The target is the serine-protein kinase RsbW from Aneurinibacillus.

Target sequence: MRELQLVCIKKQELPFIREQISTFIRETVPDDSVLLEIAVNEAINNAMRYGNRGEPRSVTIRLHSTGKRLVVRVRDDGEGFKGNERLQKLSYAYYSTHEELYKESGRGLYIMKTVTDYIKYNEKGNEVMLVKYTDSCRKSSSVIDCSLVALGDNS

Starting minibinder: MSLIEKIIEVIEFTIIILRAIRRDHEDGLISTKEFRRYVKLALERLKKQIEDIIEEDERERRRRRRRR

Here is the predicted structure of the unmutated complex.
């Protein structure tokens, strides 16, 4: 079990925070780390852009890995929005046939939804949870793989 | 879905990513160095996705020929 919690108060902290997040993701979900890093950065940027408007506020990032999955929570101190309703309206078919793909407000949510296995906002709408399973790590650690190594490679 | 339609979908998603990171850069939320890194990563992902789509299409064509 690995955990990381980071708090961002100023934009100047973001490069250091991103380095730590990038390292954590690469170590826990190596097969999909590139797109996950982009998705998590979109969550952070949404929180900075919309949650911190005009006031000193913080963005809190929590990462938790069990080896089977990575859970990322990004929380701002803002008023929130109806994030789950917005996510429900997103689809590739809708975006491919509409100009929404070229509008600024929908891209980050669509990236987060497309890249992760599960996404949800809390009731207030100021914290997003992203979940990614480590299927390749699960297959590597499966009882079947261990059994095959134990049973047969020398015969 | 056809081979070309799958490729178009991946290209369109990559455009979404590039537009999002461009806005992040314009808003000062990512540095120029970070922007260049994310562009490189997005393009590398696009190449791999297209290769995977083509390989799966080739496997499916072989399966159809073997069924007669």
């Amino acid at each position: 079990m690995r955990e990381l919690q980071l708090v961002c108060i100023k934009k100047q902290e973001l490069p250091f925070i991103r380095e730590q997040i990038s390292t954590f993701i690469r170590e826990t979900v190596p097969d999909d780390s590139v797109l996950l890093e982009i998705a998590v950065n979109e969550a952070i940027n949404n929180a900075m852009r919309y949650g911190n408007r005009g006031e000193p506020r913080s963005v809190t990032i929590r990462l938790h890995s069990t080896g089977k999955r990575l859970v990322v929570r990004v929380r701002d101190d803002g008023e929130g929005f109806k994030g789950n309703e917005r996510l429900q309206k997103l689809s590739y078919a809708y975006y491919s046939t509409h100009e929404e793909l070229y509008k600024e407000s929908g891209r980050g949510l669509y990236i987060m939804k497309t890249v992760t296995d599960y996404i949800k906002y809390n009731e207030k709408g100021n914290e997003v949870m992203l979940v990614k399973y480590t299927d390749s790590c699960r297959k590597s650690s499966s009882v079947i793989d261990c059994s095959l190594v134990a049973l047969g490679d020398n015969s | 879905m056809s081979l070309i339609e799958k490729i178009i979908e991946v290209i369109e998603f990559t455009i979404i990513i590039l537009r999002a990171i461009r806005r992040d850069h314009e808003d000062g939320l990512i540095s120029t160095k970070e922007f260049r890194r994310y562009v490189k990563l997005a393009l590398e992902r696009l190449k791999k996705q297209i290769e995977d789509i083509i390989e799966e299409d080739e496997r499916e064509r072989r399966r159809r020929r073997r069924r007669r």

All structures and changes in binding described here are computational predictions rather than experimental observations.

## Mutant 1: E12D, L29P, R37K

The starting design is the first template. Its loop residue Leu29 packs against target Lys11, Asn45 and Arg49, its Arg37 forms a salt bridge with target Glu37, and its Glu12 has no steady partner. With all three swapped, predicted affinity falls sharply. Asp12 reaches target Tyr92, but Pro29 keeps only a backbone hydrogen bond to target Arg18, and Lys37 loses the salt bridge. Either loss could be responsible.

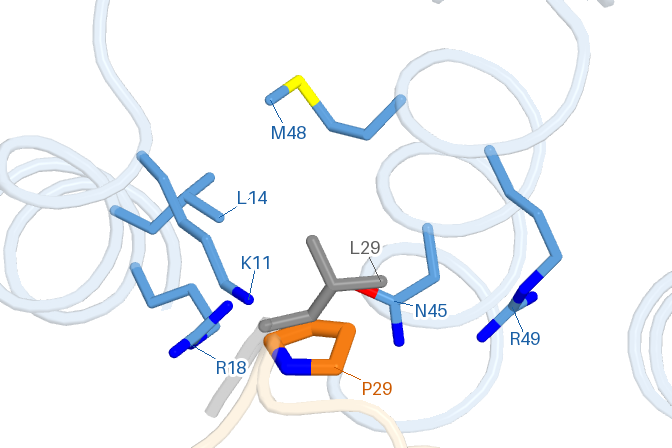
L29P near target Lys11, Arg18, Asn45 and Arg49, with the old side chain gray, the new one orange and target residues blue. In every panel, a dashed line is a polar contact in that particular model; the text follows the consensus of the predictions, so the two can differ.

## Mutant 2: S31N, R37Y

Binder Ser31 makes no steady contact, while Arg37 pairs with target Glu37 but also lies near the positive target Arg26. This mutant ranks higher and becomes the template. Tyr37 hydrogen-bonds to target Glu37, and Asn31 grazes target Pro15. Tyrosine plausibly keeps a polar link while removing the repulsion, although neither swap is tested alone.

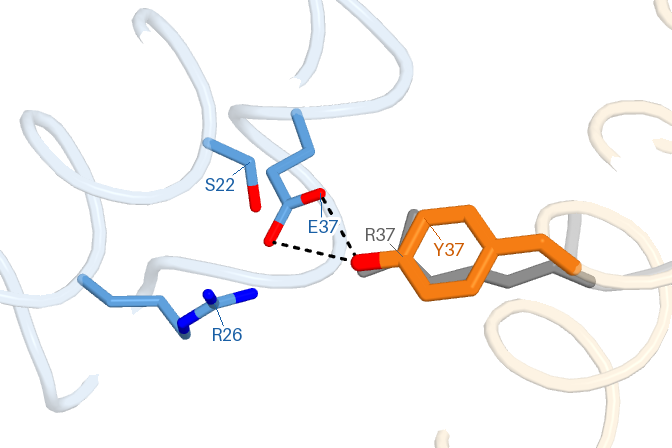
R37Y beside target Ser22, Arg26 and Glu37.

## Mutant 3: R19L, R45F

The template's Arg19 lies against target Arg107, a like charge, and its Arg45 packs on target Val34 and Leu35. Predicted affinity is essentially unchanged, so the template stays. Leu19 still meets target Arg107 and Phe45 meets target Leu35, suggesting that both positions contribute packing more than charge.

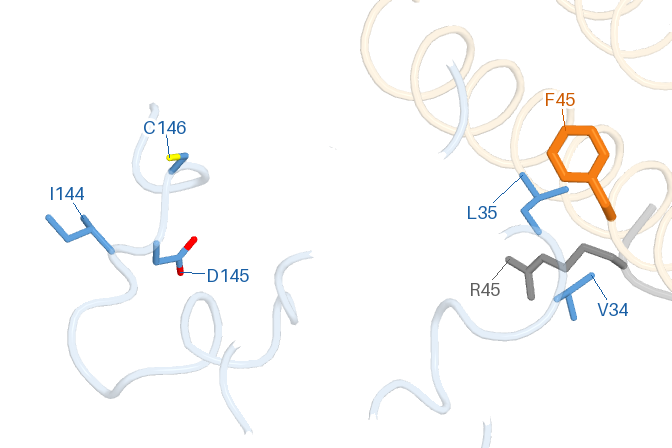
R45F beside target Val34 and Leu35.

## Mutant 4: R19L, E34D, E44Q

R19L returns with two swaps in the second helix, where Glu34 packs on target Pro15 and forms a salt bridge with target Arg18, and Glu44 has no steady contact. The combination is expected to reduce affinity greatly. The binder shifts, and both Asp34 and Asp24 lack the template's salt bridges. Since R19L was tolerated before, the likeliest cause is that aspartate at 34 is too short to reach target Arg18.

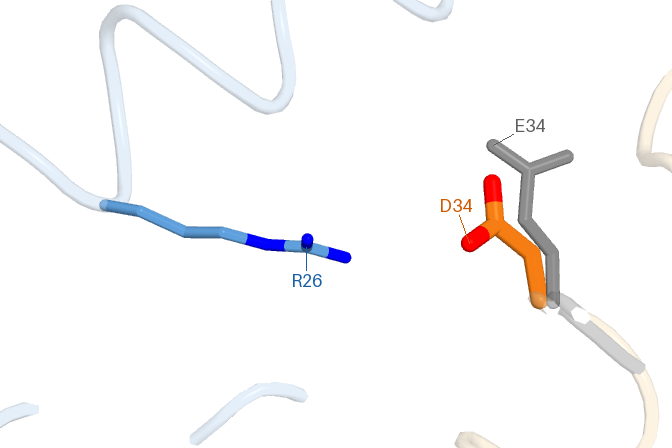
E34D near target Arg26, with the old binder laid onto the new pose.

## Mutant 5: A20H, L41M, R45H

Binder Ala20 lightly touches target Glu42, Arg107 and Ile111. Leu41 rests on target Val34, and Arg45 on target Val34 and Leu35. The mutant ranks lower. Yet His20 adds packing and a hydrogen bond to target Glu42, while Met41 and His45 keep their hydrophobic partners. The contacts do not explain the decline.

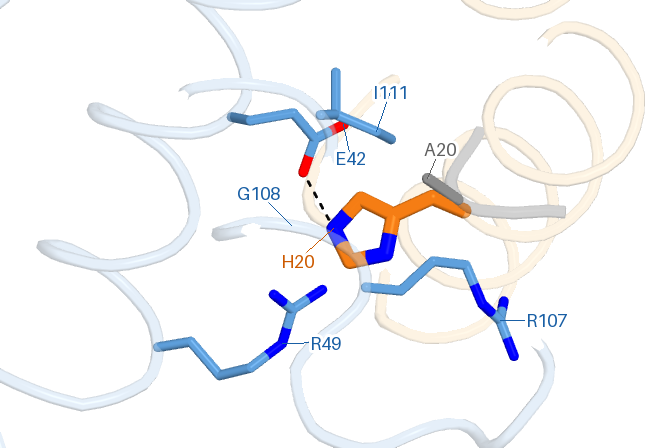
A20H among target Glu42, Arg107, Gly108 and Ile111.

## Mutant 6: I16V, L29M, Y38I

In the template, Ile16 packs on target Tyr94, Arg107, Tyr110 and Ile111, Leu29 on target Asn45 and Arg49, and Tyr38 on target Asn41. Predicted affinity drops steeply. The smaller Val16 loses both target tyrosines, Met29 trades target Arg49 for Lys11 and Met48, and Ile38 meets target Ile38 instead of Asn41. Hydrophobicity alone seems not to replace the original shapes.

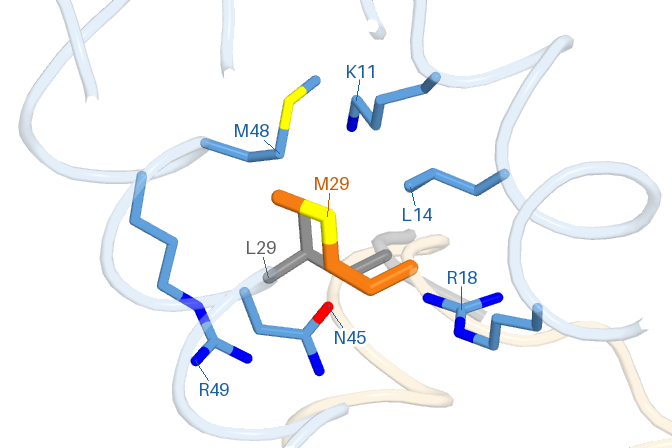
L29M near target Lys11, Asn45, Met48 and Arg49.

## Mutant 7: I21R, D24Y

Binder Ile21 only brushes target Glu42, whereas Asp24 hydrogen-bonds to target Asn45 and forms a salt bridge with target Arg49. This pair ranks far lower. The model finds no reliable placement for the binder, so new contacts cannot be read. Lost charge pairing or added bulk may be to blame.

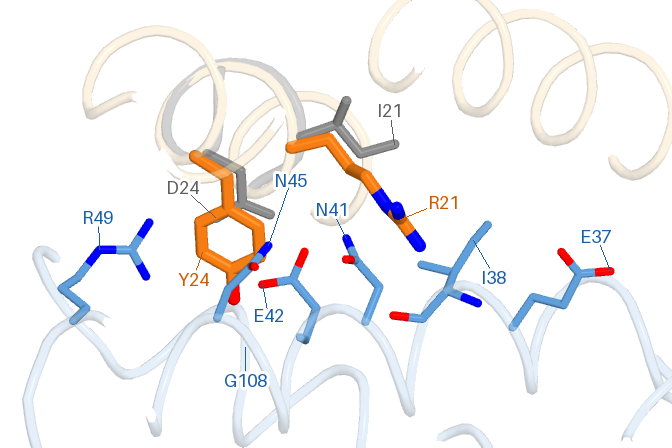
D24Y and I21R near target Glu42, Asn45 and Arg49, with the mutant laid onto the template's pose.

## Mutant 8: E9K, L29Q

The template's Glu9 has no steady partner, and its Leu29 lies on target Asn45 and Arg49. These swaps are expected to reduce affinity severely. Lys9 touches target Tyr94, and Gln29 hydrogen-bonds to target Arg18, Asn41 and Asn45, but the binder shifts and Asp24 loses its salt bridge. The new bonds may come at the cost of the original fit.

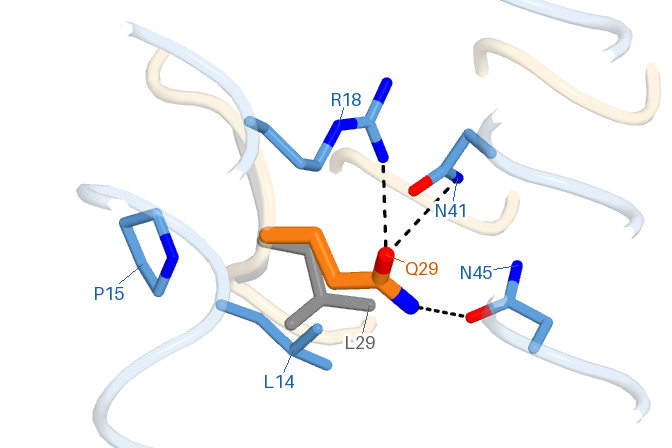
L29Q near target Arg18, Asn41 and Asn45, with the old binder laid onto the new pose.

## Mutant 9: R23Q, R45F, Q49A

Binder Arg23 bonds to target Tyr50 and Glu104 but presses against the like-charged target Arg49. Arg45 packs on target Val34 and Leu35, and Gln49 skims the latter. Predicted affinity rises, and all three swaps pass into the template. Gln23 hardly touches target Arg49, Phe45 packs on target Leu35, and Ala49 makes no steady contact. Binder Gly28 and Tyr37 gain hydrogen bonds to target Lys11 and Ser22, respectively. R45F brought no gain in mutant 3, so relief of repulsion at 23 is a plausible, unproven explanation.

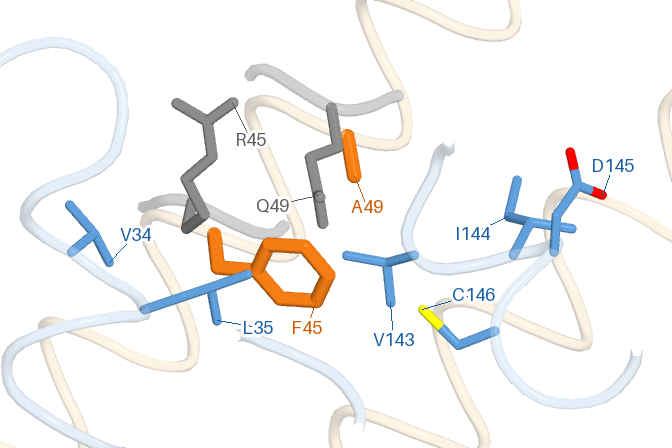
R45F and Q49A near target Val34 and Leu35.

## Mutant 10: M1Y, Y38T

The template's Met1 makes no steady contact, while its Tyr38 packs on target Arg18 and Asn41. The mutant ranks lower. Tyr1 also lacks a partner, and Thr38 merely grazes target Ile38, so the loss of the long aromatic side chain at 38 is the probable cause.

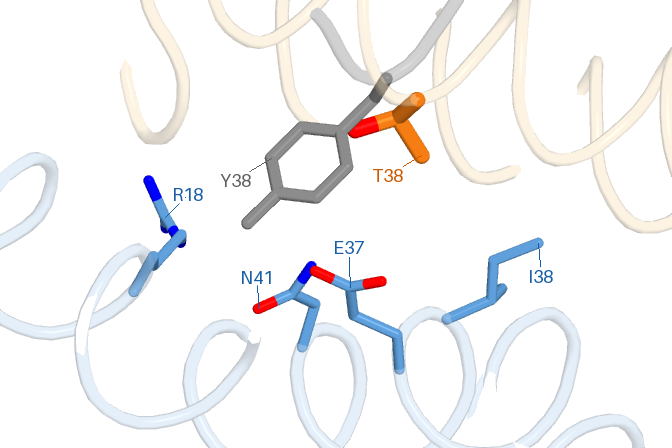
Y38T near target Arg18, Ile38 and Asn41.

## Mutant 11: I17W, I21N, I53T

Binder Ile17 sits against target Ile38 and Ile111, Ile21 brushes target Glu42, and Ile53 has no steady target contact. A large fall in predicted affinity follows. Trp17 adds target Leu35, but the new hydrogen bonds of binder Gly28 and Tyr37 disappear. Tryptophan may be too bulky, or the two polar swaps may weaken the binder's own core.

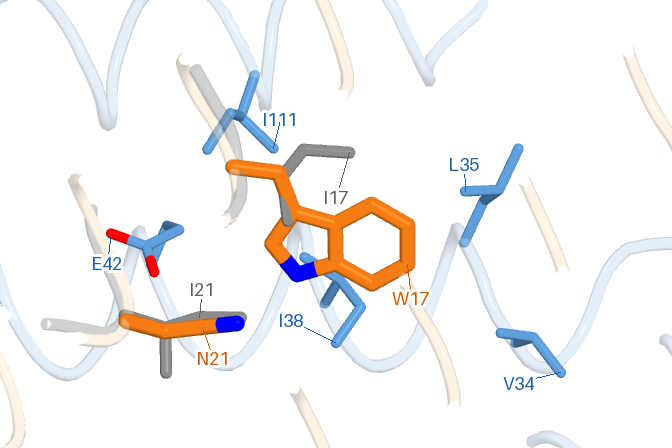
I17W and I21N near target Leu35, Ile38, Glu42 and Ile111.

## Mutant 12: F13A, Y38L, F45W

The template's Phe13 covers target Tyr110, Ile111, Thr114, Val115 and Val143. Its Tyr38 meets target Arg18 and Asn41, and its Phe45 meets target Leu35. This mutant ranks much lower. Trp45 keeps its partner, but Ala13 and Leu38 scarcely reach the target. Uncovering the broad hydrophobic patch under position 13 is probably costly.

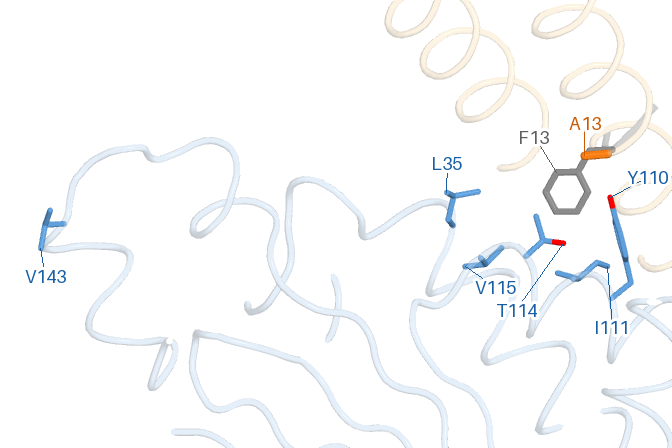
F13A beside target Tyr110, Ile111, Thr114, Val115 and Val143.

## Mutant 13: E12N, D24E

Binder Glu12 grazes target His98, and Asp24 engages target Asn45 and Arg49. Predicted affinity holds about level, and the template is retained. Asn12 has no steady contact. Glu24 loses the salt bridge but hydrogen-bonds to target Asn41 as well as Asn45, which may compensate.

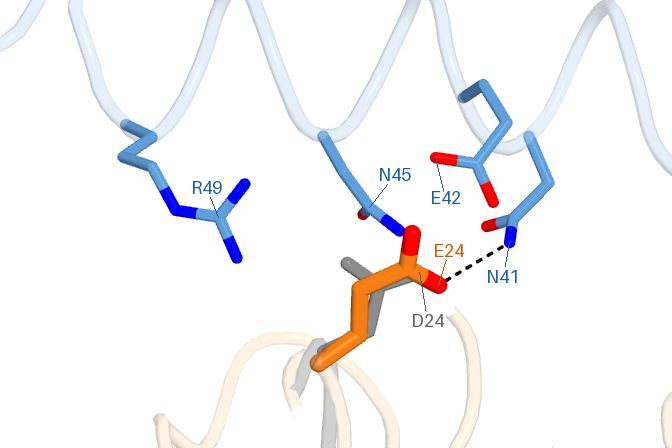
D24E among target Asn41, Glu42, Asn45 and Arg49.

## Mutant 14: F13S, I17V, Y38T

Three binder side chains shrink: Phe13 on the patch around target Tyr110, Ile17 on target Ile38 and Ile111, and Tyr38 on target Arg18 and Asn41. Predicted affinity falls a long way. The pose shifts, and although Val17 keeps its partners, Ser13 offers only a hydrogen bond to target Tyr110. The drop exceeds that of mutant 10, which shares Y38T, pointing to further damage in the first helix.

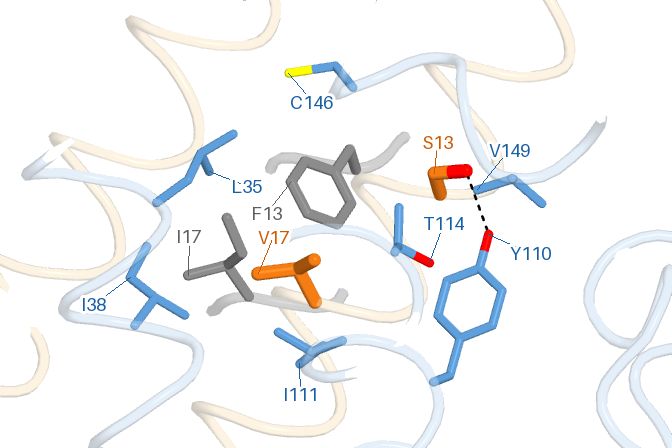
F13S and I17V near target Ile38, Tyr110, Ile111 and Thr114.

## Mutant 15: I17F, L41N

The template's Ile17 and Leu41 both pack on target Ile38, with Ile17 also reaching target Ile111 and Leu41 reaching target Val34 and Glu37. The swaps are expected to reduce affinity substantially. Phe17 keeps both partners, but Asn41 retains only target Val34. A polar amide probably suits this largely hydrophobic surface poorly, and the ring may crowd it.

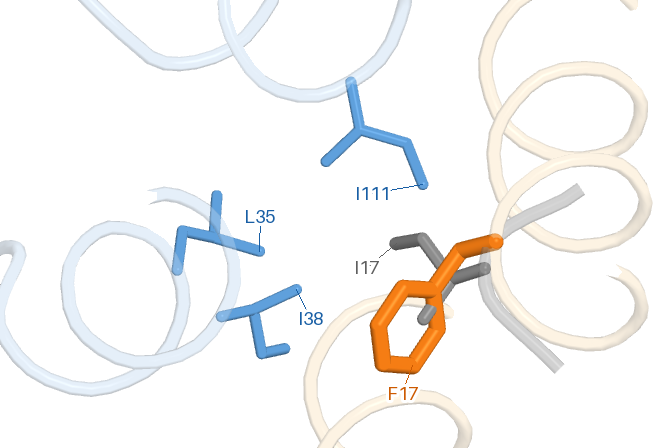
I17F beside target Leu35, Ile38 and Ile111.

## Mutant 16: I16D, A20Y

Binder Ile16 packs on target Leu101, Arg107, Tyr110 and Ile111, and Ala20 on target Arg107. The result ranks lower. Asp16 exchanges all that packing for a hydrogen bond to target His98. Tyr20 gains several partners, including a hydrogen bond to target Ser105, but these apparently cannot offset the loss.

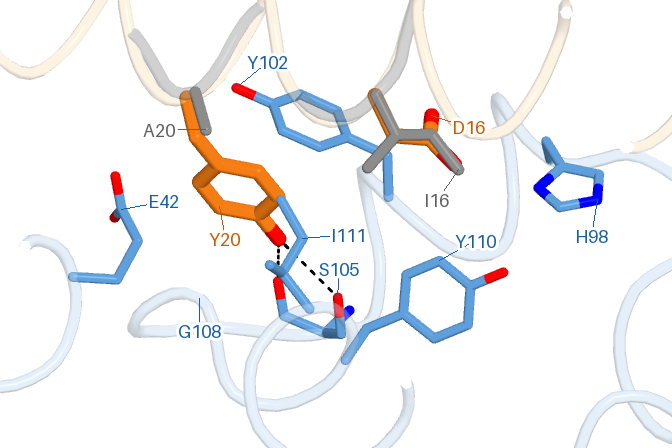
A20Y and I16D near target Glu42, His98, Ser105, Tyr110 and Ile111.

## Mutant 17: I15V, A20G, Y38K

In the template, Ile15 skims target Tyr102, Ala20 meets target Arg107, and Tyr38 lies on target Arg18 and Asn41. Predicted affinity declines sharply. Val15 and Gly20 make little or no contact, and Lys38 puts a positive charge beside target Arg18. Repulsion there is a likely factor, and glycine may also loosen the helix.

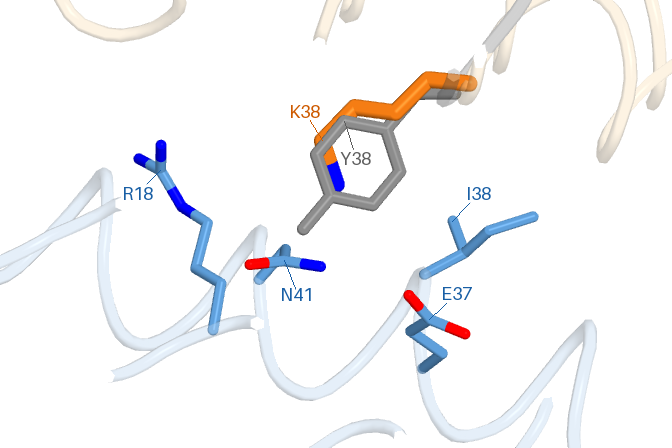
Y38K beside target Arg18 and Asn41.

## Mutant 18: D24E, L29D, Y38N

Binder Asp24 and Leu29 both contact target Asn45 and Arg49, while Tyr38 contacts target Arg18 and Asn41. This mutant ranks far below the template. Asp29 forms a salt bridge with target Arg49, and Asn38 hydrogen-bonds to target Asn41, but both lose their packing. D24E was tolerated earlier, so that lost packing is the likelier cause.

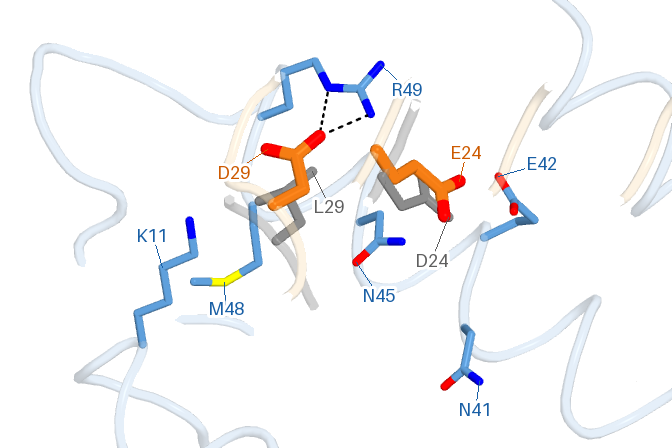
L29D and D24E near target Asn41, Asn45 and Arg49.

## Mutant 19: E9F, R19F

The template's Glu9 touches target Ile144, and its Arg19 packs on target Tyr102 and Arg107. No clear change in affinity is expected, and the template stands. Phe9 adds target Ser147, while Phe19 trades target Tyr102 for Leu101. Both positions appear permissive.

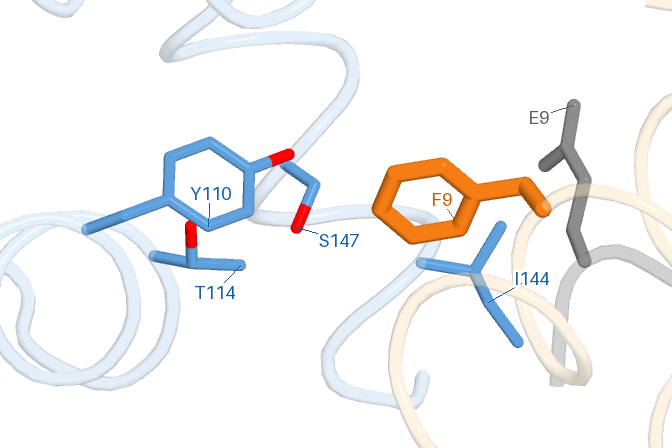
E9F near target Ile144 and Ser147.

## What the target favors

The best design overall is mutant 9, which carries R23Q, S31N, R37Y, R45F and Q49A. It ranks far higher than the start, and its interface is predicted with confidence.

Final sequence: MSLIEKIIEVIEFTIIILRAIRQDHEDGLINTKEFRYYVKLALEFLKKAIEDIIEEDERERRRRRRRR

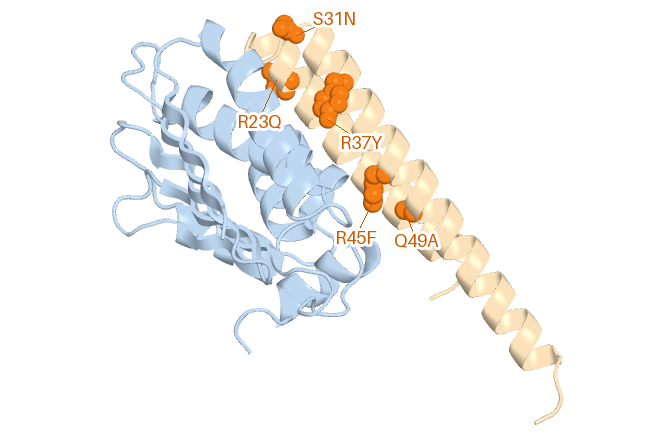
The final complex, with the target pale blue, the binder pale orange and side chains that differ from the start as orange spheres.

Because the swaps came in groups, individual preferences remain inferences. The predictions favor a hydrophobic face of binder Phe13, Ile16 and Ile17 against the patch around target Ile38, Tyr110 and Ile111, extended by Leu41 near target Val34. Position 20 does best as alanine. Binder Leu29 and Tyr38 pack against polar target residues, yet every mutant replacing either ranks lower.

Among the polar contacts, the predictions favor an acid at binder position 24 near target Asn45, a glutamate at 34 to reach target Arg18, and neutral residues at 23 and 37, here glutamine and tyrosine. Positions 9, 12, 19 and 45 tolerate some variety. The changes to avoid are shrinking the central hydrophobic side chains, putting an aromatic ring at 17, trading packing for hydrogen bonds, and placing positive charge beside target Arg18, Arg26 or Arg49.